# Substitutions in an antibody Fv modelled against an ACB domain-containing protein

The target is an ACB domain-containing protein from Ecdysozoa: MGSAVEEAFEKSAADVRNLKSRPTDSELLEVYGLYKQATVGDNNEDAPRFLEFKAKSKWSAWKSYEGISKEEAMQKYTEKVQELVKKYGLT

The starting Fv, numbered sequentially along each chain: VH: EVKLEESGGGLVQPGGSMKLSCVASRFNIRLLAMNWVRQSPEKGLEWVAQIEPKALNYATHYAESVKGRFTISRDDSKSSVYLQMNNLRAEDTGIYYCTGIFFKNWGQGTLVTVSA VL: DIVMTQAAPSVPVTPGESVSISCRSSKSVLGDDGISLLYWFLQRPGQSPQLLIYRASDRDSGVPDRFSGSGSGTAFTLRISRVEAEDVGVYYCMQSFEEKLTFGAGTKLELK

Predicted complex (target, then binder):
């Protein structure tokens, strides 16, 4: 996987783990949803039975990007992580 | 900073109607289920209603005490949540808070007083 | 509806002491994955509620470690070690096991 888009995506995945401060829950859901869309594609899982708000919210965040190509999701993920790096800083 | 701000409260007679608004600033609520929770001296905190995000078809859930009288709605383009309250009763009096599904961010509340 | 019972309406405490606040549910709030869907909130005078504990025992980010939650199923305890003046307020438990969320009536923590 040597494309510029894929390389930027992989760097962003590493950077998001090294933010100096924890992002908001909404920001984390966006990052999670885009990551799943970029790596797996459309969410074809059944909606979880409600056992915990976090699991349900993560499922919904991923589902919200349905129809976006993996490459487009990688680009959006990279843009979002770059915003978070600017906002929170890296270690 | 995430900030939730409720508005629209005030004095209303029994049987009257009122619409509350909640605006989120500095974040997008589109991925979150959103709640209304109210508080009175007699009952403390009481969950009122929840609306799911678009991925769950904006499904709504209500406390039994308000079902059929209250309607929760949202406008994600305005980062806003609403509570339409009809046929108000004295027991609906309280401070109404807007909060997200994780209950980490709460507004300051808006006071609703139902009194003759 | 699941009824959440906090048997003590108030608990007096001297600063520096440890205290426990109890919450019981009328039905088990234990999910299929073994996690109890129980929350603790603090509301300080004049403030909005603050989340302290979720999933019965997990502290929210930024909550001091002198707050700890325990219990499972139907019986839950919030422990506050080395109580400080800013811990004064009303403590509520809440369940999210069912679609209709319910709170306990609250337990007021008061300085002696």
């Amino acid at each position: 996987m040597g494309s510029a888009v894929e390389e930027a995506f992989e760097k962003s995945a590493a950077d998001v783990r090294n933010l100096k401060s924890r992002p908001t829950d909404s920001e984390l859901l966006e990052v999670y949803g885009l990551y799943k869309q970029a790596t797996v594609g459309d969410n074809n899982e059944d909606a979880p039975r409600f056992l915990e708000f976090k699991a349900k919210s993560k499922w919904s965040a991923w589902k919200s990007y349905e129809g976006i190509s993996k490459e487009e999701a990688m680009q959006k993920y990279t843009e979002k992580v770059q915003e978070l790096v600017k906002k929170y800083g890296l270690t | 900073e995430v900030k939730l701000e409720e508005s629209g409260g005030g004095l209303v007679q029994p049987g009257g109607s009122m619409k509350l608004s909640c605006v989120a600033s500095r974040f997008n609520i589109r991925l979150l289920a959103m709640n209304w929770v109210r508080q009175s001296p007699e009952k403390g905190l009481e969950w009122v209603a929840q609306i799911e995000p678009k991925a769950l078809n904006y499904a709504t859930h209500y406390a039994e005490s308000v079902k059929g009288r209250f309607t929760i709605s949202r406008d994600d383009s305005k980062s806003s949540v609403y509570l339409q309250m009809n046929n108000l009763r004295a027991e609906d009096t309280g401070i109404y808070y807007c909060t997200g599904i994780f209950f980490k961010n709460w507004g300051q509340g808006t006071l609703v007083t139902v009194s003759a | 509806d699941i009824v959440m019972t906090q048997a003590a309406p108030s608990v007096p405490v001297t600063p520096g002491e440890s205290v426990s606040i109890s919450c019981r549910s009328s039905k088990s709030v234990l999910g299929d994955d073994g996690i109890s869907l129980l929350y603790w909130f603090l509301q300080r005078p004049g403030q909005s509620p603050q989340l302290l504990i979720y999933r019965a025992s997990d502290r929210d980010s930024g909550v001091p470690d002198r707050f700890s939650g325990s219990g499972s199923g139907t019986a839950f305890t919030l422990r506050i070690s080395r109580v400080e003046a800013e811990d004064v307020g009303v403590y509520y438990c809440m369940q999210s096991f069912e679609e209709k969320l319910t709170f306990g009536a609250g337990t007021k923590l008061e300085l002696k």

Every structure and binding outcome here comes from computer prediction, and none from an assay.

## Heavy-chain L56Y

Problem: Is the L56Y variant predicted to hold the target more tightly than the starting design?

Solution: Seemingly not; its modelled grip stays similar. The CDR-H2 leucine rests against target K56 and W59. Tyrosine keeps those contacts, reaches target S60 and hydrogen-bonds to the K56 backbone, yet brings no clear gain. Leucine stays.

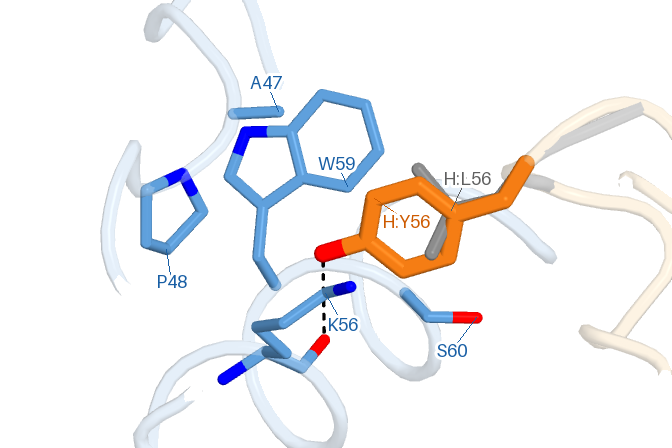
Heavy-chain L56Y near target K56, W59 and S60, with the old side chain gray, the new one orange and target residues blue. The close-ups each come from a single predicted structure, whose polar contacts are dashed; some don't hold up in repeat predictions, and the text doesn't count them.

## Heavy-chain L32T

Problem: Is L32T likely to harm binding?

Solution: Yes, it is likely harmful. Leucine in CDR-H1 only grazes target L29, and threonine grazes target L29 and S57. Such faint contacts do not explain the loss, though leucine may help shape the loop.

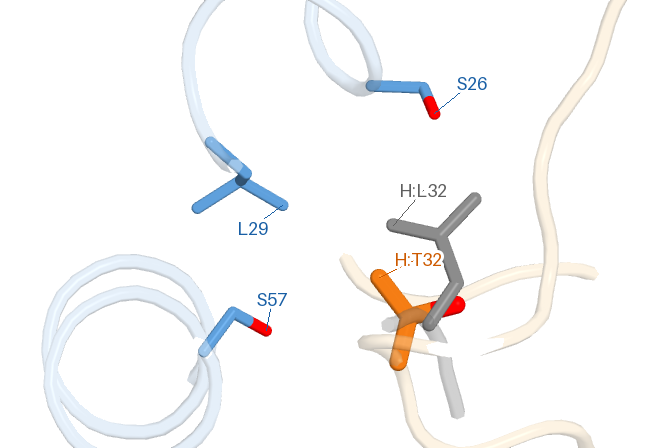
Heavy-chain L32T with target S26, L29 and S57.

## Light-chain D32P

Problem: True or false: D32P would boost predicted affinity.

Solution: False; predicted affinity stays about level. The CDR-L1 aspartate forms a salt bridge with target R49, whereas proline just brushes target F50. The bridge appears dispensable, but the starting design remains the best so far.

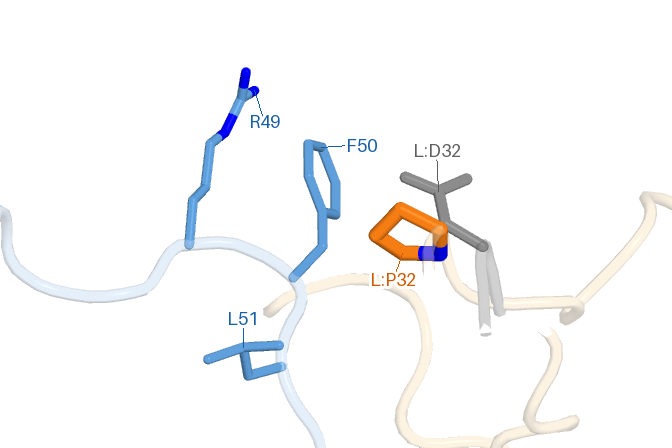
Light-chain D32P with target R49, F50 and L51.

## Heavy-chain F103Y

Problem: Is modelled binding worse or better with F103Y?

Solution: Worse, in the model. Both rings sit against target F53 from CDR-H3, so the contacts show no cause. The added hydroxyl may be poorly accommodated in this nonpolar setting.

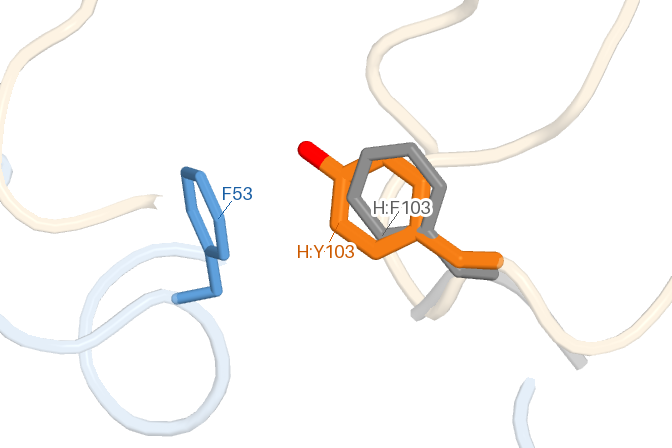
Heavy-chain F103Y beside target F53.

## Heavy-chain R30S

Problem: Is the R30S variant expected to grip the target more tightly?

Solution: Seemingly not; the expected grip is much the same. The CDR-H1 arginine hydrogen-bonds to target Y65, while serine makes no lasting contact. That bond probably contributes little. Arginine is retained.

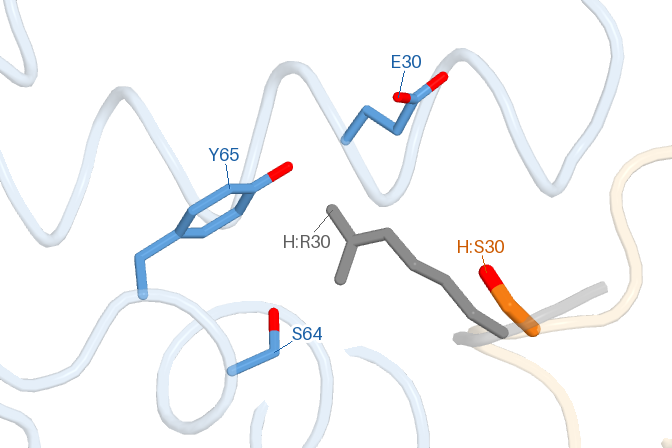
Heavy-chain R30S with target E30, S64 and Y65.

## Heavy-chain L32Y

Problem: Is L32Y likely to be harmful to binding?

Solution: Yes, likely very harmful. Where leucine hardly meets target L29, tyrosine presses against target S26, L29 and S57 and hydrogen-bonds to the S26 backbone. Other contacts form, but heavy-chain N28 loses its backbone bond to target S26, heavy-chain L31 leaves target E30, and heavy-chain I101 leaves target F53. The ring seems to displace its neighbours. Since threonine also fares worse, leucine's size and shape may suit this spot.

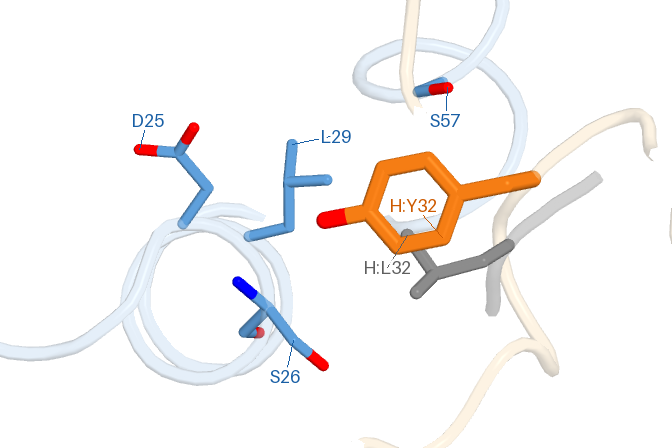
Heavy-chain L32Y with target D25, S26, L29 and S57.

## Heavy-chain I101V

Problem: True or false: I101V would raise computed affinity.

Solution: True, computed affinity goes up. Isoleucine and valine both lie against target F53 from CDR-H3. Valine is one methylene smaller and still nonpolar, so it may fit a tight space more comfortably. This variant becomes the best design so far.

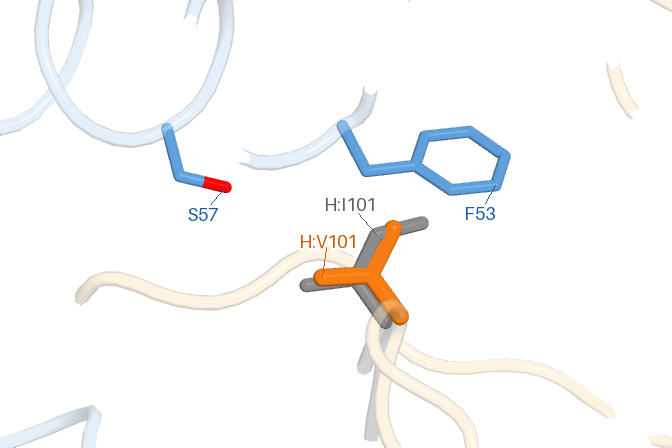
Heavy-chain I101V with target F53 and S57.

## Heavy-chain L31Q

Problem: Is predicted binding worse or better with L31Q added to I101V?

Solution: It is predicted to be worse. The CDR-H1 leucine touches target L29, E30 and A61. Glutamine keeps L29 and A61 and hydrogen-bonds to target S64, but loses E30, while heavy-chain R30 loses its bond to target Y65. In this background, the new bond may not repay the cost of burying a polar amide. Leucine stays.

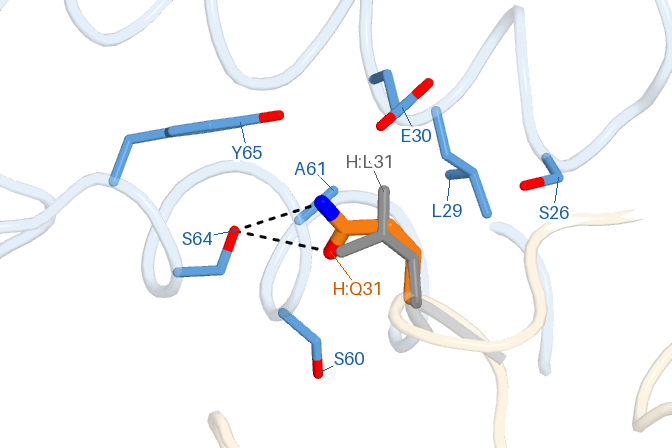
Heavy-chain L31Q with target L29, E30, A61, S64 and Y65.

## Heavy-chain V101M

Problem: Does the V101M variant hold the target more tightly in the model?

Solution: Seemingly not; its modelled grip loosens sharply. Valine contacts target F53, and methionine extends further to target K56 and S57. The longer side chain probably crowds the site despite touching more of it.

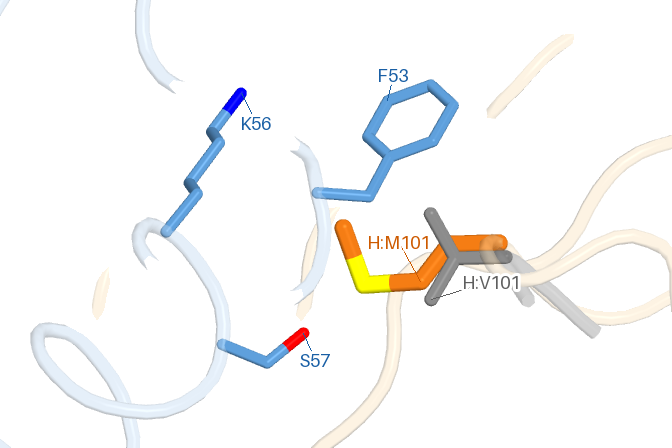
Heavy-chain V101M with target F53, K56 and S57.

## Heavy-chain F102N

Problem: Is F102N likely to impair binding?

Solution: Yes, likely by a large margin. The CDR-H3 phenylalanine spans target D25, F53, K54 and S57, while asparagine retains only F53. Light-chain Y54 now meets target F53, but heavy-chain F103 and light-chain S96 and L101 all lose it. The large ring appears to anchor the surrounding cluster in a way a small polar residue cannot.

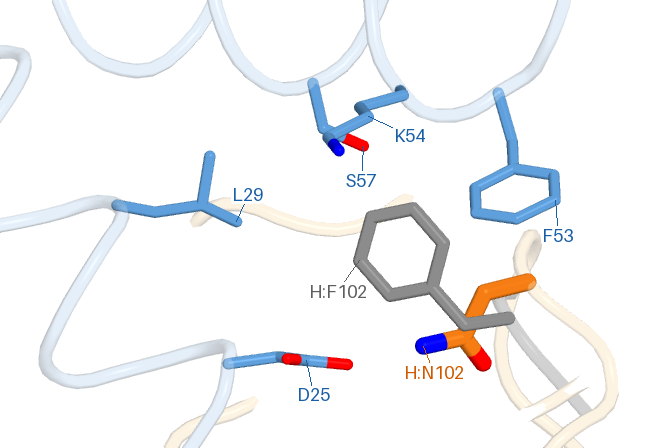
Heavy-chain F102N with target D25, F53, K54 and S57.

## Heavy-chain E52G

Problem: True or false: E52G would boost the expected affinity.

Solution: False; expected affinity goes down. The CDR-H2 glutamate forms a salt bridge with target K56, and glycine offers no stable contact in its place. This charge pair seems to matter, although glycine may also loosen the loop.

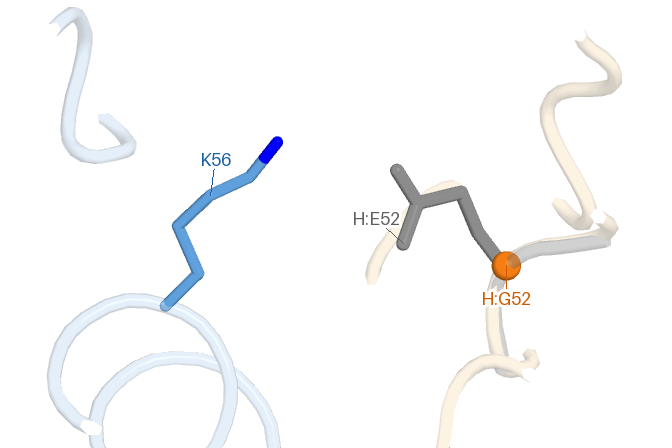
Heavy-chain E52G beside target K56.

## Heavy-chain V101R

Problem: Is computed binding worse or better with V101R?

Solution: Far worse, by prediction. Valine sits against target F53, but with arginine the complex cannot be placed reliably, so its contacts are unknown. A long, charged side chain is plausibly a poor match for a cramped, nonpolar site.

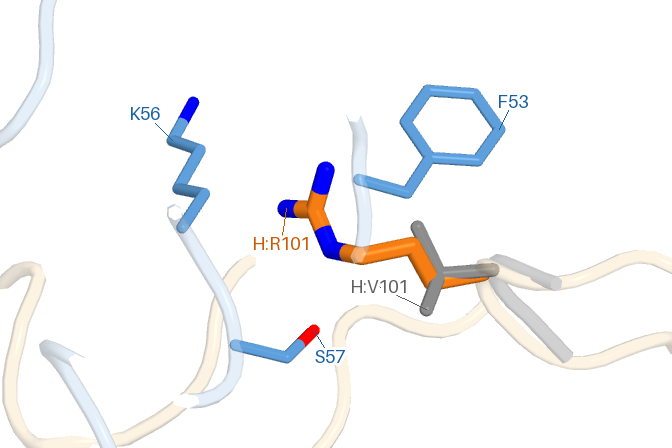
Heavy-chain V101R with target F53, K56 and S57.

## Light-chain L101I

Problem: Is the L101I variant predicted to hold on more tightly?

Solution: Seemingly not; its predicted grip stays similar. The CDR-L3 leucine leans on target F53, which isoleucine only skims. This contact appears to tolerate some slack. The substitution is not carried forward.

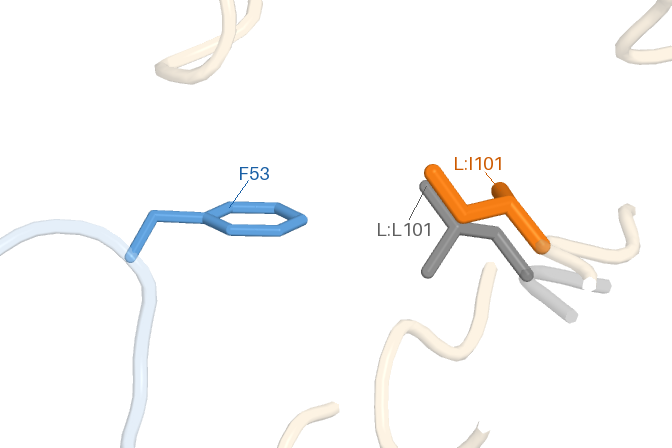
Light-chain L101I beside target F53.

## Heavy-chain A55G

Problem: Is A55G likely to be harmful to binding?

Solution: No, it is likely beneficial. The CDR-H2 alanine abuts target S60 and K63. Glycine lightly touches target W59, S60, K63 and S64, and heavy-chain L56 now settles against S60. Removing the methyl group may let the loop lie closer to this helix. Heavy-chain A55G/I101V is now the best design so far.

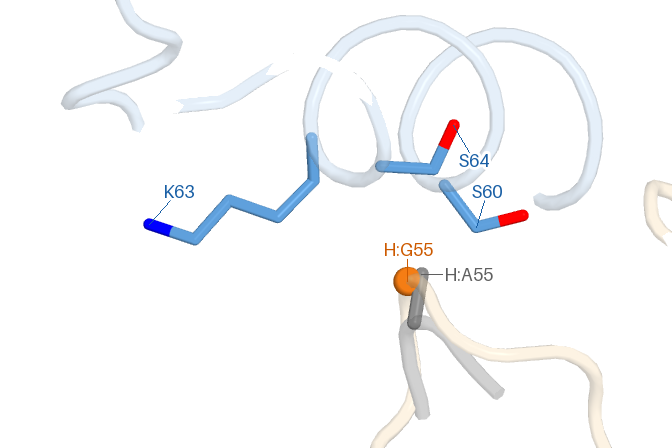
Heavy-chain A55G with target S60, K63 and S64.

## Heavy-chain G55Q

Problem: True or false: G55Q would increase modelled affinity.

Solution: False; modelled affinity drops steeply. Glutamine replaces glycine's light touch with firmer contact on target S60, K63 and S64, but heavy-chain L56 loses S60. Glycine outperforms both alanine and glutamine, suggesting that a side chain here props the loop away from the helix.

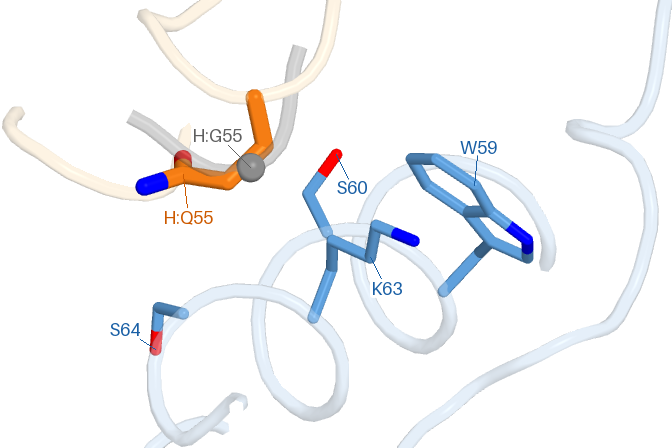
Heavy-chain G55Q with target W59, S60, K63 and S64.

## Heavy-chain L31Q with A55G/I101V

Problem: Is predicted binding worse or better with L31Q added to A55G/I101V?

Solution: It is predicted to be better. Glutamine now keeps leucine's contacts with target L29, E30 and A61 and hydrogen-bonds to both target S64 and Y65. Heavy-chain N28 gains a further bond to target S26, and heavy-chain K54 meets target S64. Heavy-chain R30 again loses Y65, and now lies near the like-charged target K80.

The earlier L31Q variant differs only in having alanine at heavy-chain 55, so glycine may permit a seating that better satisfies the amide. L31Q is kept.

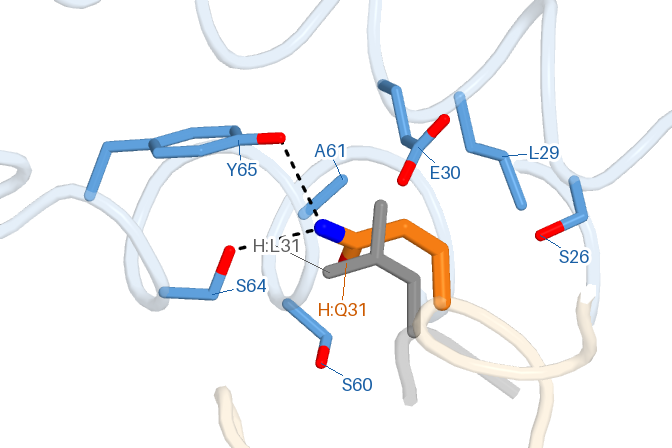
Heavy-chain L31Q with target L29, E30, A61, S64 and Y65.

## The final design and what the target favors

The best design overall carries heavy-chain L31Q/A55G/I101V and is predicted to bind far better than the starting design: VH: EVKLEESGGGLVQPGGSMKLSCVASRFNIRQLAMNWVRQSPEKGLEWVAQIEPKGLNYATHYAESVKGRFTISRDDSKSSVYLQMNNLRAEDTGIYYCTGVFFKNWGQGTLVTVSA VL: DIVMTQAAPSVPVTPGESVSISCRSSKSVLGDDGISLLYWFLQRPGQSPQLLIYRASDRDSGVPDRFSGSGSGTAFTLRISRVEAEDVGVYYCMQSFEEKLTFGAGTKLELK

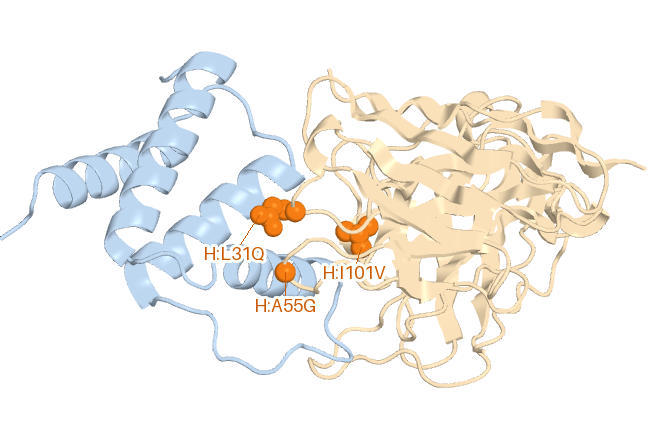
The final complex, with the target pale blue, the binder pale orange and side chains that differ from the start as orange spheres.

The predictions favor a snug, largely nonpolar cluster around target F53: compact valine at heavy-chain 101 and phenylalanines at 102 and 103, supported by light-chain Y39, S96 and L101.

Along the target helix running through K56 to Y65, they favor glutamate at heavy-chain 52 to pair with K56, and glycine at 55 for a close approach. With that glycine present, glutamine at heavy-chain 31 is preferred, bonding to target S64 and Y65. Leucine remains the best residue tried at heavy-chain 32. Heavy-chain 30 and 56 and light-chain 32 and 101 tolerate the substitutions tried.

The predictions argue against long side chains at heavy-chain 55 and 101, threonine or tyrosine at 32, a small polar residue at 102, a hydroxyl on the ring at 103, and removal of the glutamate at 52. On this target, extra contacts alone are a poor guide, and the computed gains appear to depend on how well neighbouring residues fit together.